# Antibody Fv variants against a DUF3052 domain-containing protein

Target, a DUF3052 domain-containing protein (residues unprefixed): MDEKSFVKLGIKEHSSVLVFSPPEIVVQDISNMTLPSGSKISYIPNDLFDIALIFVRNQLDVLELAAASVAALKRGGNLWFAFPAKGSRLETDLSESVGWATLVDSGWSKKEYFDLNNGWTAIKFTEPRI

Starting Fv (heavy chain H: and light chain L:, each numbered sequentially): VH: QVQLQESGPGLVKPSETLSLTCTVSGFSISDYYWHWVRQAPGKGLEWLGVISGAGYTFYNTPFTSRLTISVDTSKNQFSLKLSSVTAADTAVYYCARTGNSGDDHWGQGTLVTVSS VL: EIVLTQSPDFQSVTPKEKVTITCRASQSVNSNLHWYQQKPDQSPKLLIKHASTLQSGIPSRFSGSGSGTDFTLTINSLEAEDAATYYCQQLQSMPETFGQGTKLEIK

Predicted complex (target, then binder):
């Protein structure tokens, strides 16, 4: 996971970013990055954020973390979930199409996904229209 | 412009419930995370827990069985209830908007004494 | 839970001197560390966030440095009004925690 991944997630100057429940390698990767000026990374939902990247390993994680993750997002912010990529050593019941009912039933729409190139795939959700 | 103000009884009997309210002005409570922090006389700061405007909570481990934090968006307030209090719960209680976002804001603090 | 240990617990200082306060975390907090000043009978006041970012309205004699586990708050040329208790706070993981505090007094 590198600076190019951060650009795809929508991180720019003065972004506040939540990276929730990440594997240790992701924390290490981020600590070695040069971030956009004024951007800040938090690993706990202690504020409202412009971007949230939430690491989920299975459908139970989605159920347990979705509400907290949505509650931590500024209006108009980017919501991303990262789940184990196909062929990773982590077993999962998640895919691009399966496991997201909690978000979809709350009115969130799946938009796009991309490979983080570290055994994880990121999927973006668009917030409900009022 | 932004102000936080604690209110509630200054004296609580042992075994009863400590109840405090923080009134927020200048900002919508829905847009931020709100914290309770306490300080026993002559001691350091102790983080109690946090609530989002949407009602998500996290409590510090020693308090998970006794602490409830809630939000009332219609009144722009959030509150703390701490049950089964003892003398060890005597402290100044602060409400705060803290974290990684912009300006940091604290209430003035209110002393709560637990005594017979 | 991440434990923050400050040094020293107490220091008696002379005006105009340079003062250094340290905060050590039991595990890495990256740069998610804040510094507060608290005067007697007052609320804590944020001085520094994210290890080194000086807050608006705080005198430039205050500075912060460090990352990972070792952090320093520096007061260059101490003023009498800086007599207070100073706390570090980590926001890396829940629960959020504070250091035990460092009390500065004027000689």
């Amino acid at each position: 996971m590198d600076e190019k991944s951060f650009v795809k997630l929508g991180i720019k100057e003065h972004s506040s970013v939540l990276v929730f429940s990440p594997p240790e390698i992701v924390v290490q990767d981020i600590s070695n990055m040069t971030l956009p000026s004024g951007s800040k990374i938090s690993y706990i939902p202690n504020d409202l954020f412009d971007i949230a990247l939430i690491f989920v390993r299975n459908q139970l994680d989605v159920l347990e973390l979705a509400a907290a993750s949505v509650a931590a997002l500024k209006r108009g912010g980017n919501l991303w979930f990262a789940f184990p990529a196909k062929g990773s050593r982590l077993e999962t019941d998640l895919s691009e199409s399966v496991g997201w009912a909690t978000l979809v039933d709350s009115g969130w729409s799946k938009k796009e996904y991309f490979d983080l190139n570290n055994g994880w795939t990121a999927i973006k959700f668009t917030e409900p229209r009022i | 412009q932004v102000q936080l103000q604690e209110s509630g009884p200054g004296l609580v009997k042992p075994s009863e419930t400590l109840s405090l309210t923080c009134t927020v002005s200048g900002f919508s409570i829905s847009d931020y995370y709100w914290h309770w922090v306490r300080q026993a006389p002559g001691k350091g700061l102790e983080w109690l827990g946090v609530i989002s405007g949407a009602g998500y909570t996290f409590y510090n481990t020693p308090f998970t069985s006794r602490l409830t934090i809630s939000v009332d968006t219609s009144k722009n307030q959030f509150s703390l209830k701490l049950s089964s209090v003892t003398a060890a719960d005597t402290a100044v209680y602060y409400c705060a908007r803290t974290g990684n976002s912009g300006d940091d804001h604290w209430g003035q603090g209110t002393l709560v004494t637990v005594s017979s | 839970e991440i434990v923050l240990t400050q040094s020293p617990d107490f220091q008696s200082v002379t005006p105009k001197e340079k003062v250094t306060i340290t905060c050590r975390a039991s595990q890495s907090v990256n740069s998610n560390l804040h510094w507060y000043q608290q005067k007697p009978d007052q609320s804590p006041k944020l001085l520094i966030k994210h290890a080194s970012t000086l807050q608006s309205g705080i005198p430039s004699r205050f500075s912060g440095s460090g990352s990972g586990t070792d952090f320093t708050l520096t007061i260059n040329s101490l003023e009498a009004e800086d007599a207070a208790t100073y706390y570090c706070q980590q926001l890396q993981s829940m629960p959020e925690t504070f250091g035990q505090g460092t009390k500065l007094e004027i000689k």

All structures and binding outcomes here are predictions, with no laboratory measurements behind them.

## L:N32H

Q: L:N32 in CDR-L1 only grazes target I41 and Y43. Should I prioritize L:N32H when choosing which binders to make?

A: No, predicted binding falls, so the starting design remains the incumbent. The variant has no reliable binding pose. The larger ring may fit poorly among its present neighbours.

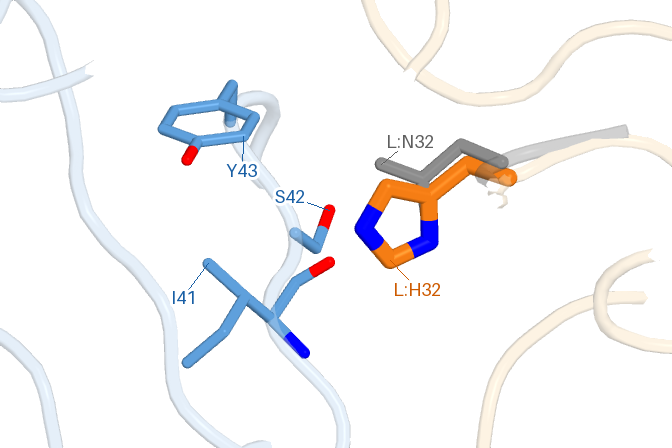
L:N32H laid onto the starting pose, with the old side chain gray, the new one orange and target I41, S42 and Y43 blue. Dashes in these pictures mark polar contacts in a single prediction; the text counts only contacts that most of the models share.

## L:Q92F

Q: L:Q92 in CDR-L3 rests against target Y43. True or false: L:Q92F makes the Fv a weaker binder.

A: False, it is predicted to bind more strongly and becomes the incumbent. Phenylalanine keeps the Y43 contact and reaches V27 in a target helix, while H:F58 gains a contact with P45. An aromatic ring probably suits this hydrophobic patch better than a polar amide.

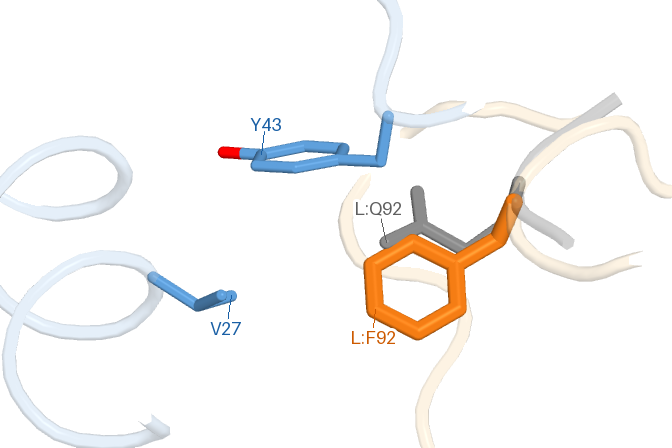
L:Q92F beside target V27 and Y43.

## H:D31N

Q: H:D31 in CDR-H1 brushes target L48. Is the H:D31N variant a stronger binder than the incumbent?

A: No, it is predicted to be far weaker, and its placement on the target is uncertain. The edit removes a negative charge with little change in shape. The slight L48 contact does not explain so large a loss.

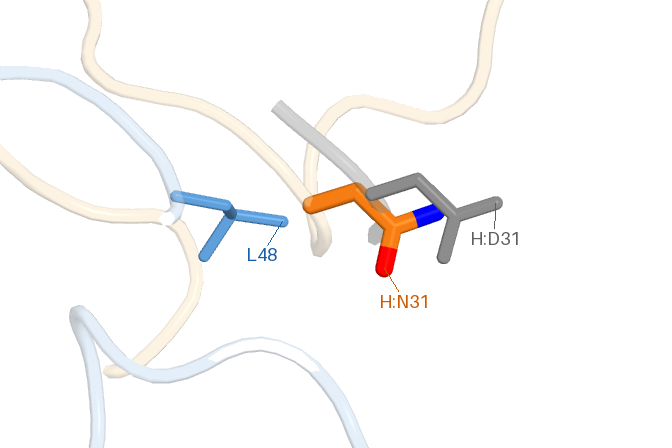
H:D31N near target L48.

## L:F92D

Q: L:F92 lies against target V27 and Y43. Should I prioritize L:F92D?

A: No, computed binding drops sharply and no dependable pose emerges. Aspartate is short and charged, so it probably cannot cover this patch and is costly to bury there.

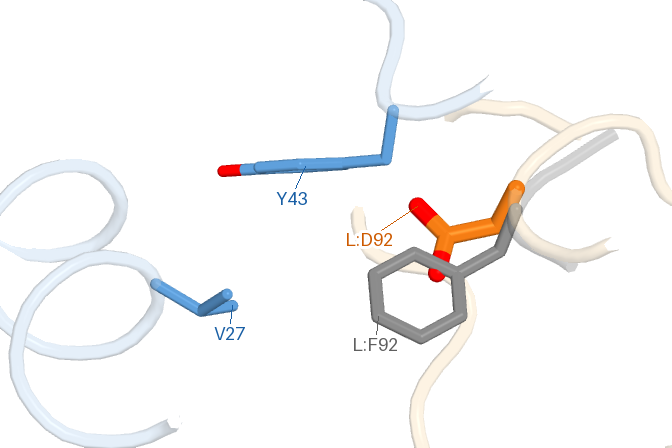
L:F92D with target V27 and Y43.

## L:N32D+L:F92L

Q: In the incumbent, L:N32 hydrogen-bonds to the backbone of target I41, and L:F92 covers V27 and Y43. True or false: L:N32D+L:F92L weakens binding.

A: True, predicted binding is much weaker, with no trustworthy pose. Aspartate cannot donate a side-chain hydrogen bond as asparagine can, and leucine is hydrophobic but lacks the flat ring. Either edit, or both, could be responsible.

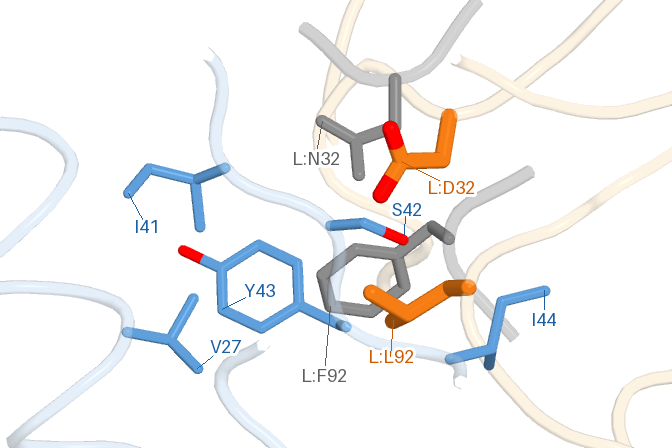
L:N32D+L:F92L with target V27 and I41 through I44.

## L:M94Y

Q: L:M94 in CDR-L3 sits against I44 in a target loop. Is the L:M94Y variant a stronger binder than the incumbent?

A: Yes, it is modelled as stronger, and the edit is carried forward with L:Q92F. Tyrosine contacts both I44 and P45 and hydrogen-bonds to the P45 backbone, although the bond from L:N32 to I41 is lost. A rigid ring tipped with a hydroxyl seems to suit a loop offering both nonpolar side chains and an accessible backbone.

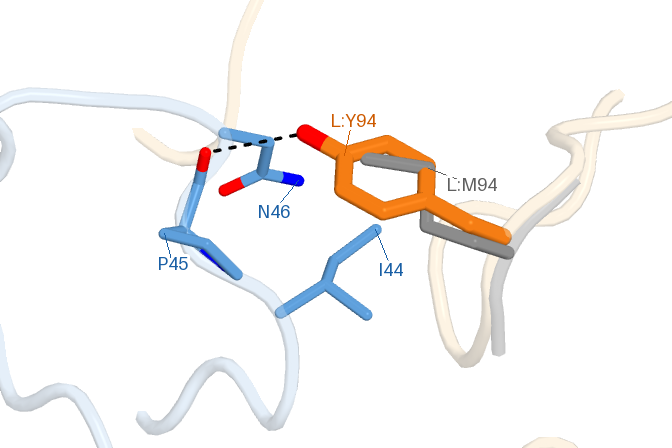
L:M94Y beside target I44, P45 and N46.

## H:G102H+L:Y94I

Q: H:G102 in CDR-H3 just reaches target D47, while L:Y94 contacts I44 and P45 and bonds to the P45 backbone. Should I prioritize H:G102H+L:Y94I?

A: No, expected binding falls steeply, and the variant cannot be placed reliably. Isoleucine cannot supply tyrosine's hydrogen bond, and histidine may crowd or strain a loop that held glycine. Their effects cannot be separated here.

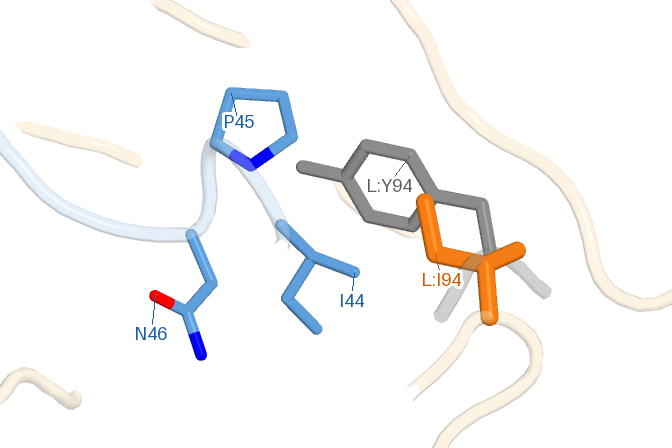
The L:Y94I edit with target I44, P45 and N46.

## H:S101R

Q: H:S101 in CDR-H3 hydrogen-bonds to target D47 through both its backbone and its side chain. True or false: H:S101R makes a weaker binder.

A: False, predicted binding strengthens, and this variant becomes the incumbent. Arginine keeps the backbone hydrogen bond, lies against D47 and forms a salt bridge with it. The bond from L:N32 to I41 also returns. Pairing a positive charge with the acidic side chain is the likely benefit.

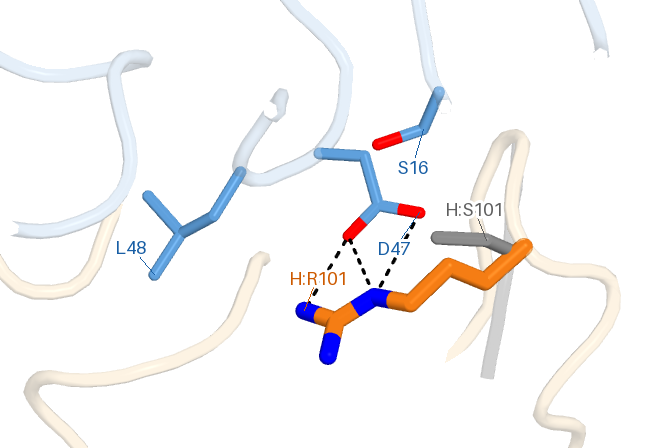
H:S101R with target S16, D47 and L48.

## L:S93M+L:Y94T

Q: In CDR-L3, L:S93 skims target I44, while L:Y94 rests on I44 and bonds to the P45 backbone. Is L:S93M+L:Y94T a stronger binder than the incumbent?

A: No, it is computed to be much weaker and lacks a convincing pose. Threonine has a hydroxyl but is probably too short to put it where tyrosine does. The bulkier methionine may also contribute.

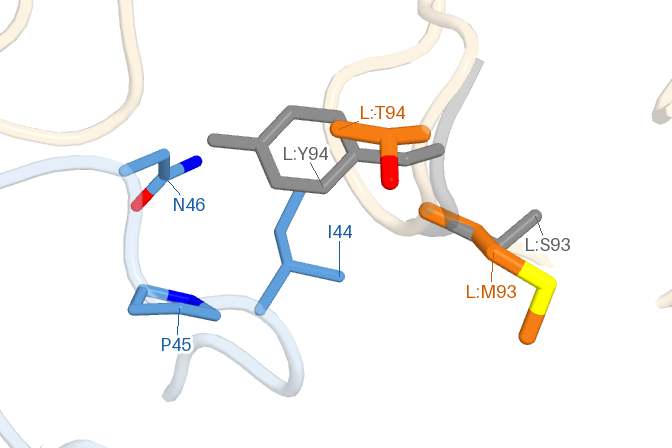
L:S93M+L:Y94T laid onto the incumbent's pose, near target I44, P45 and N46.

## L:E96W

Q: L:E96 in CDR-L3 makes only glancing contact with target I44 and N46. Should I prioritize L:E96W?

A: No, predicted binding falls a long way, and the pose is unresolved. A light contact need not mean spare room: tryptophan may be too bulky at a position that usually lies where the heavy and light chains meet.

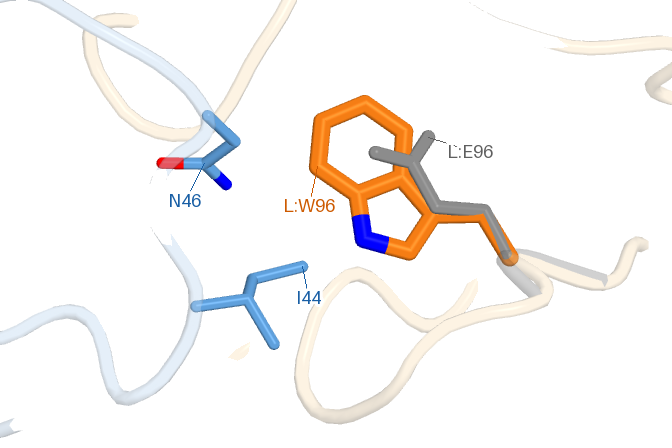
L:E96W laid onto the incumbent's pose, near target I44 and N46.

## H:N100G

Q: H:N100 in CDR-H3 nestles against target S42, D47 and F49, and its backbone hydrogen-bonds to D47. True or false: H:N100G weakens binding.

A: True, modelled binding is far weaker. Glycine only brushes N46 and D47. Elsewhere, L:H50 loses its contact with K40, L:E96 settles against I44, and H:R101 comes close to the similarly charged target K74. Removing the side chain probably leaves a gap and loosens the loop.

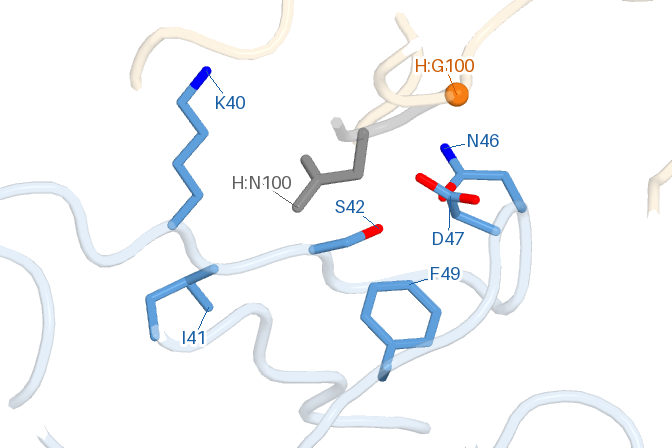
H:N100G with target residues including S42, N46, D47 and F49.

## H:A54W+L:Y94K

Q: H:A54 in CDR-H2 lightly touches A71 in a target helix, and L:Y94 engages I44 and the P45 backbone. Is H:A54W+L:Y94K a stronger binder than the incumbent?

A: No, it is predicted to be far weaker, with no clear binding mode. Tryptophan may collide with the helix, while lysine trades a ring for a charge beside nonpolar I44. Each replacement of L:Y94 so far comes with a second edit, so its share of the losses is uncertain.

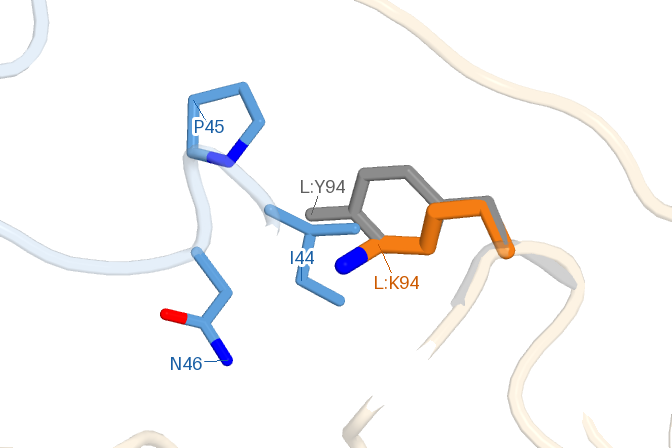
The L:Y94K edit laid onto the incumbent's pose, near target I44, P45 and N46.

## L:N32H+L:L91Y

Q: L:N32 bonds to the backbone of target I41, and L:L91 in CDR-L3 grazes I44 and N46. Should I prioritize L:N32H+L:L91Y?

A: Yes, predicted binding rises, and both edits enter the incumbent. L:H32 keeps the I41 bond and adds packing against Y43, while L:Y91 still only grazes I44 and N46. Hydrogen bonds appear from H:N100 to N46 and from L:N30 to target S31. H:R101 loses its backbone bond to D47, and L:H50 leaves K40.

L:N32H alone lowers predicted binding in the starting design, so context seems to matter. L:Y91 or the edits retained since then may help seat the histidine, but neither member of the pair can be credited separately.

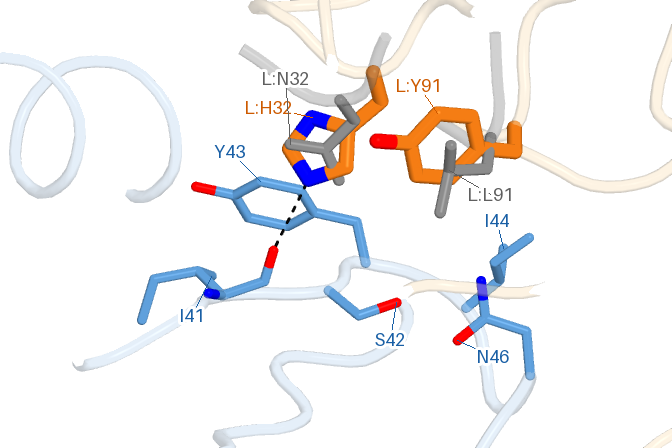
L:N32H+L:L91Y with target I41 through I44 and N46.

## H:Y33V

Q: H:Y33 in CDR-H1 lies across target P45, N46 and D47. True or false: H:Y33V makes a weaker binder.

A: True, computed binding is much weaker, and the incumbent stands. Valine still meets N46 and D47 but loses P45. H:R101 comes near the positive charge of target K74, and L:E96 gains contact with I44. The tyrosine ring is probably needed to span this loop.

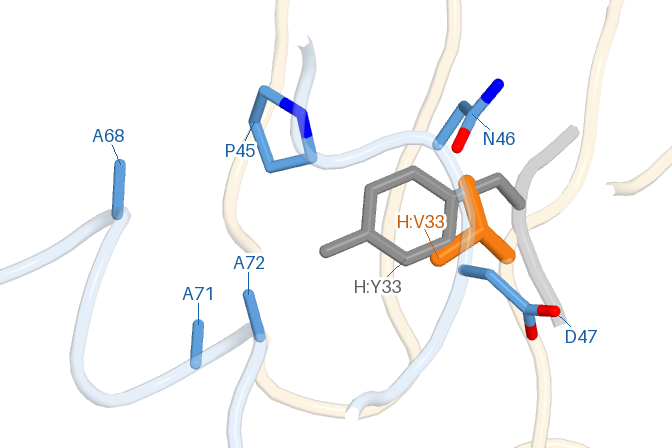
H:Y33V with target P45 through D47, A68, A71 and A72.

## The best design and what the target favors

The best design carries H:S101R+L:N32H+L:L91Y+L:Q92F+L:M94Y. It is predicted to bind far better than the start, with a confidently modelled interface.

Its sequence: VH: QVQLQESGPGLVKPSETLSLTCTVSGFSISDYYWHWVRQAPGKGLEWLGVISGAGYTFYNTPFTSRLTISVDTSKNQFSLKLSSVTAADTAVYYCARTGNRGDDHWGQGTLVTVSS VL: EIVLTQSPDFQSVTPKEKVTITCRASQSVNSHLHWYQQKPDQSPKLLIKHASTLQSGIPSRFSGSGSGTDFTLTINSLEAEDAATYYCQQYFSYPETFGQGTKLEIK

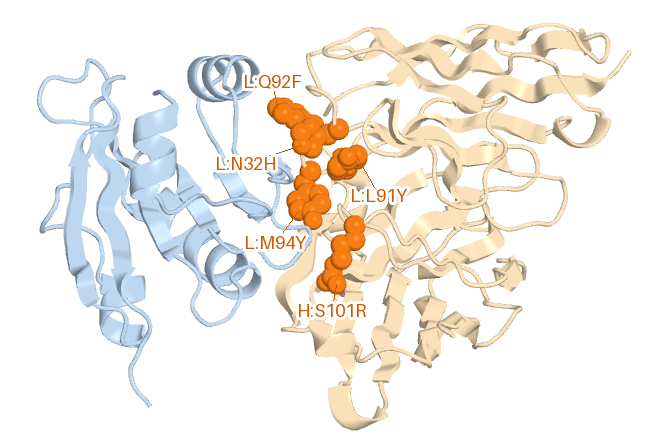
The final complex, with the target pale blue, the binder pale orange and side chains that differ from the start as orange spheres.

The predictions favor a binder that grips the target's strand and loop from I41 to D47, largely with aromatic side chains. L:F92 covers V27 and Y43, L:Y94 covers I44 and P45 while bonding to the backbone, and H:Y33 spans P45 to D47. H:F58 adds packing at P45, and H:Y56 rests on the helical A67, A68 and A71.

Around these rings, they favor matched polar partners: positive H:R101 for D47, the amide of H:N100 for S42 and N46, and L:N30 for S31. L:H32 serves the I41 backbone and Y43, with support only in a design that also has L:Y91.

They argue against a negative charge at L:F92, smaller side chains at H:Y33 or H:N100, and, less certainly, replacing L:Y94. Marginal contacts also call for care, since both the bulky L:E96W and the conservative H:D31N bring large predicted losses.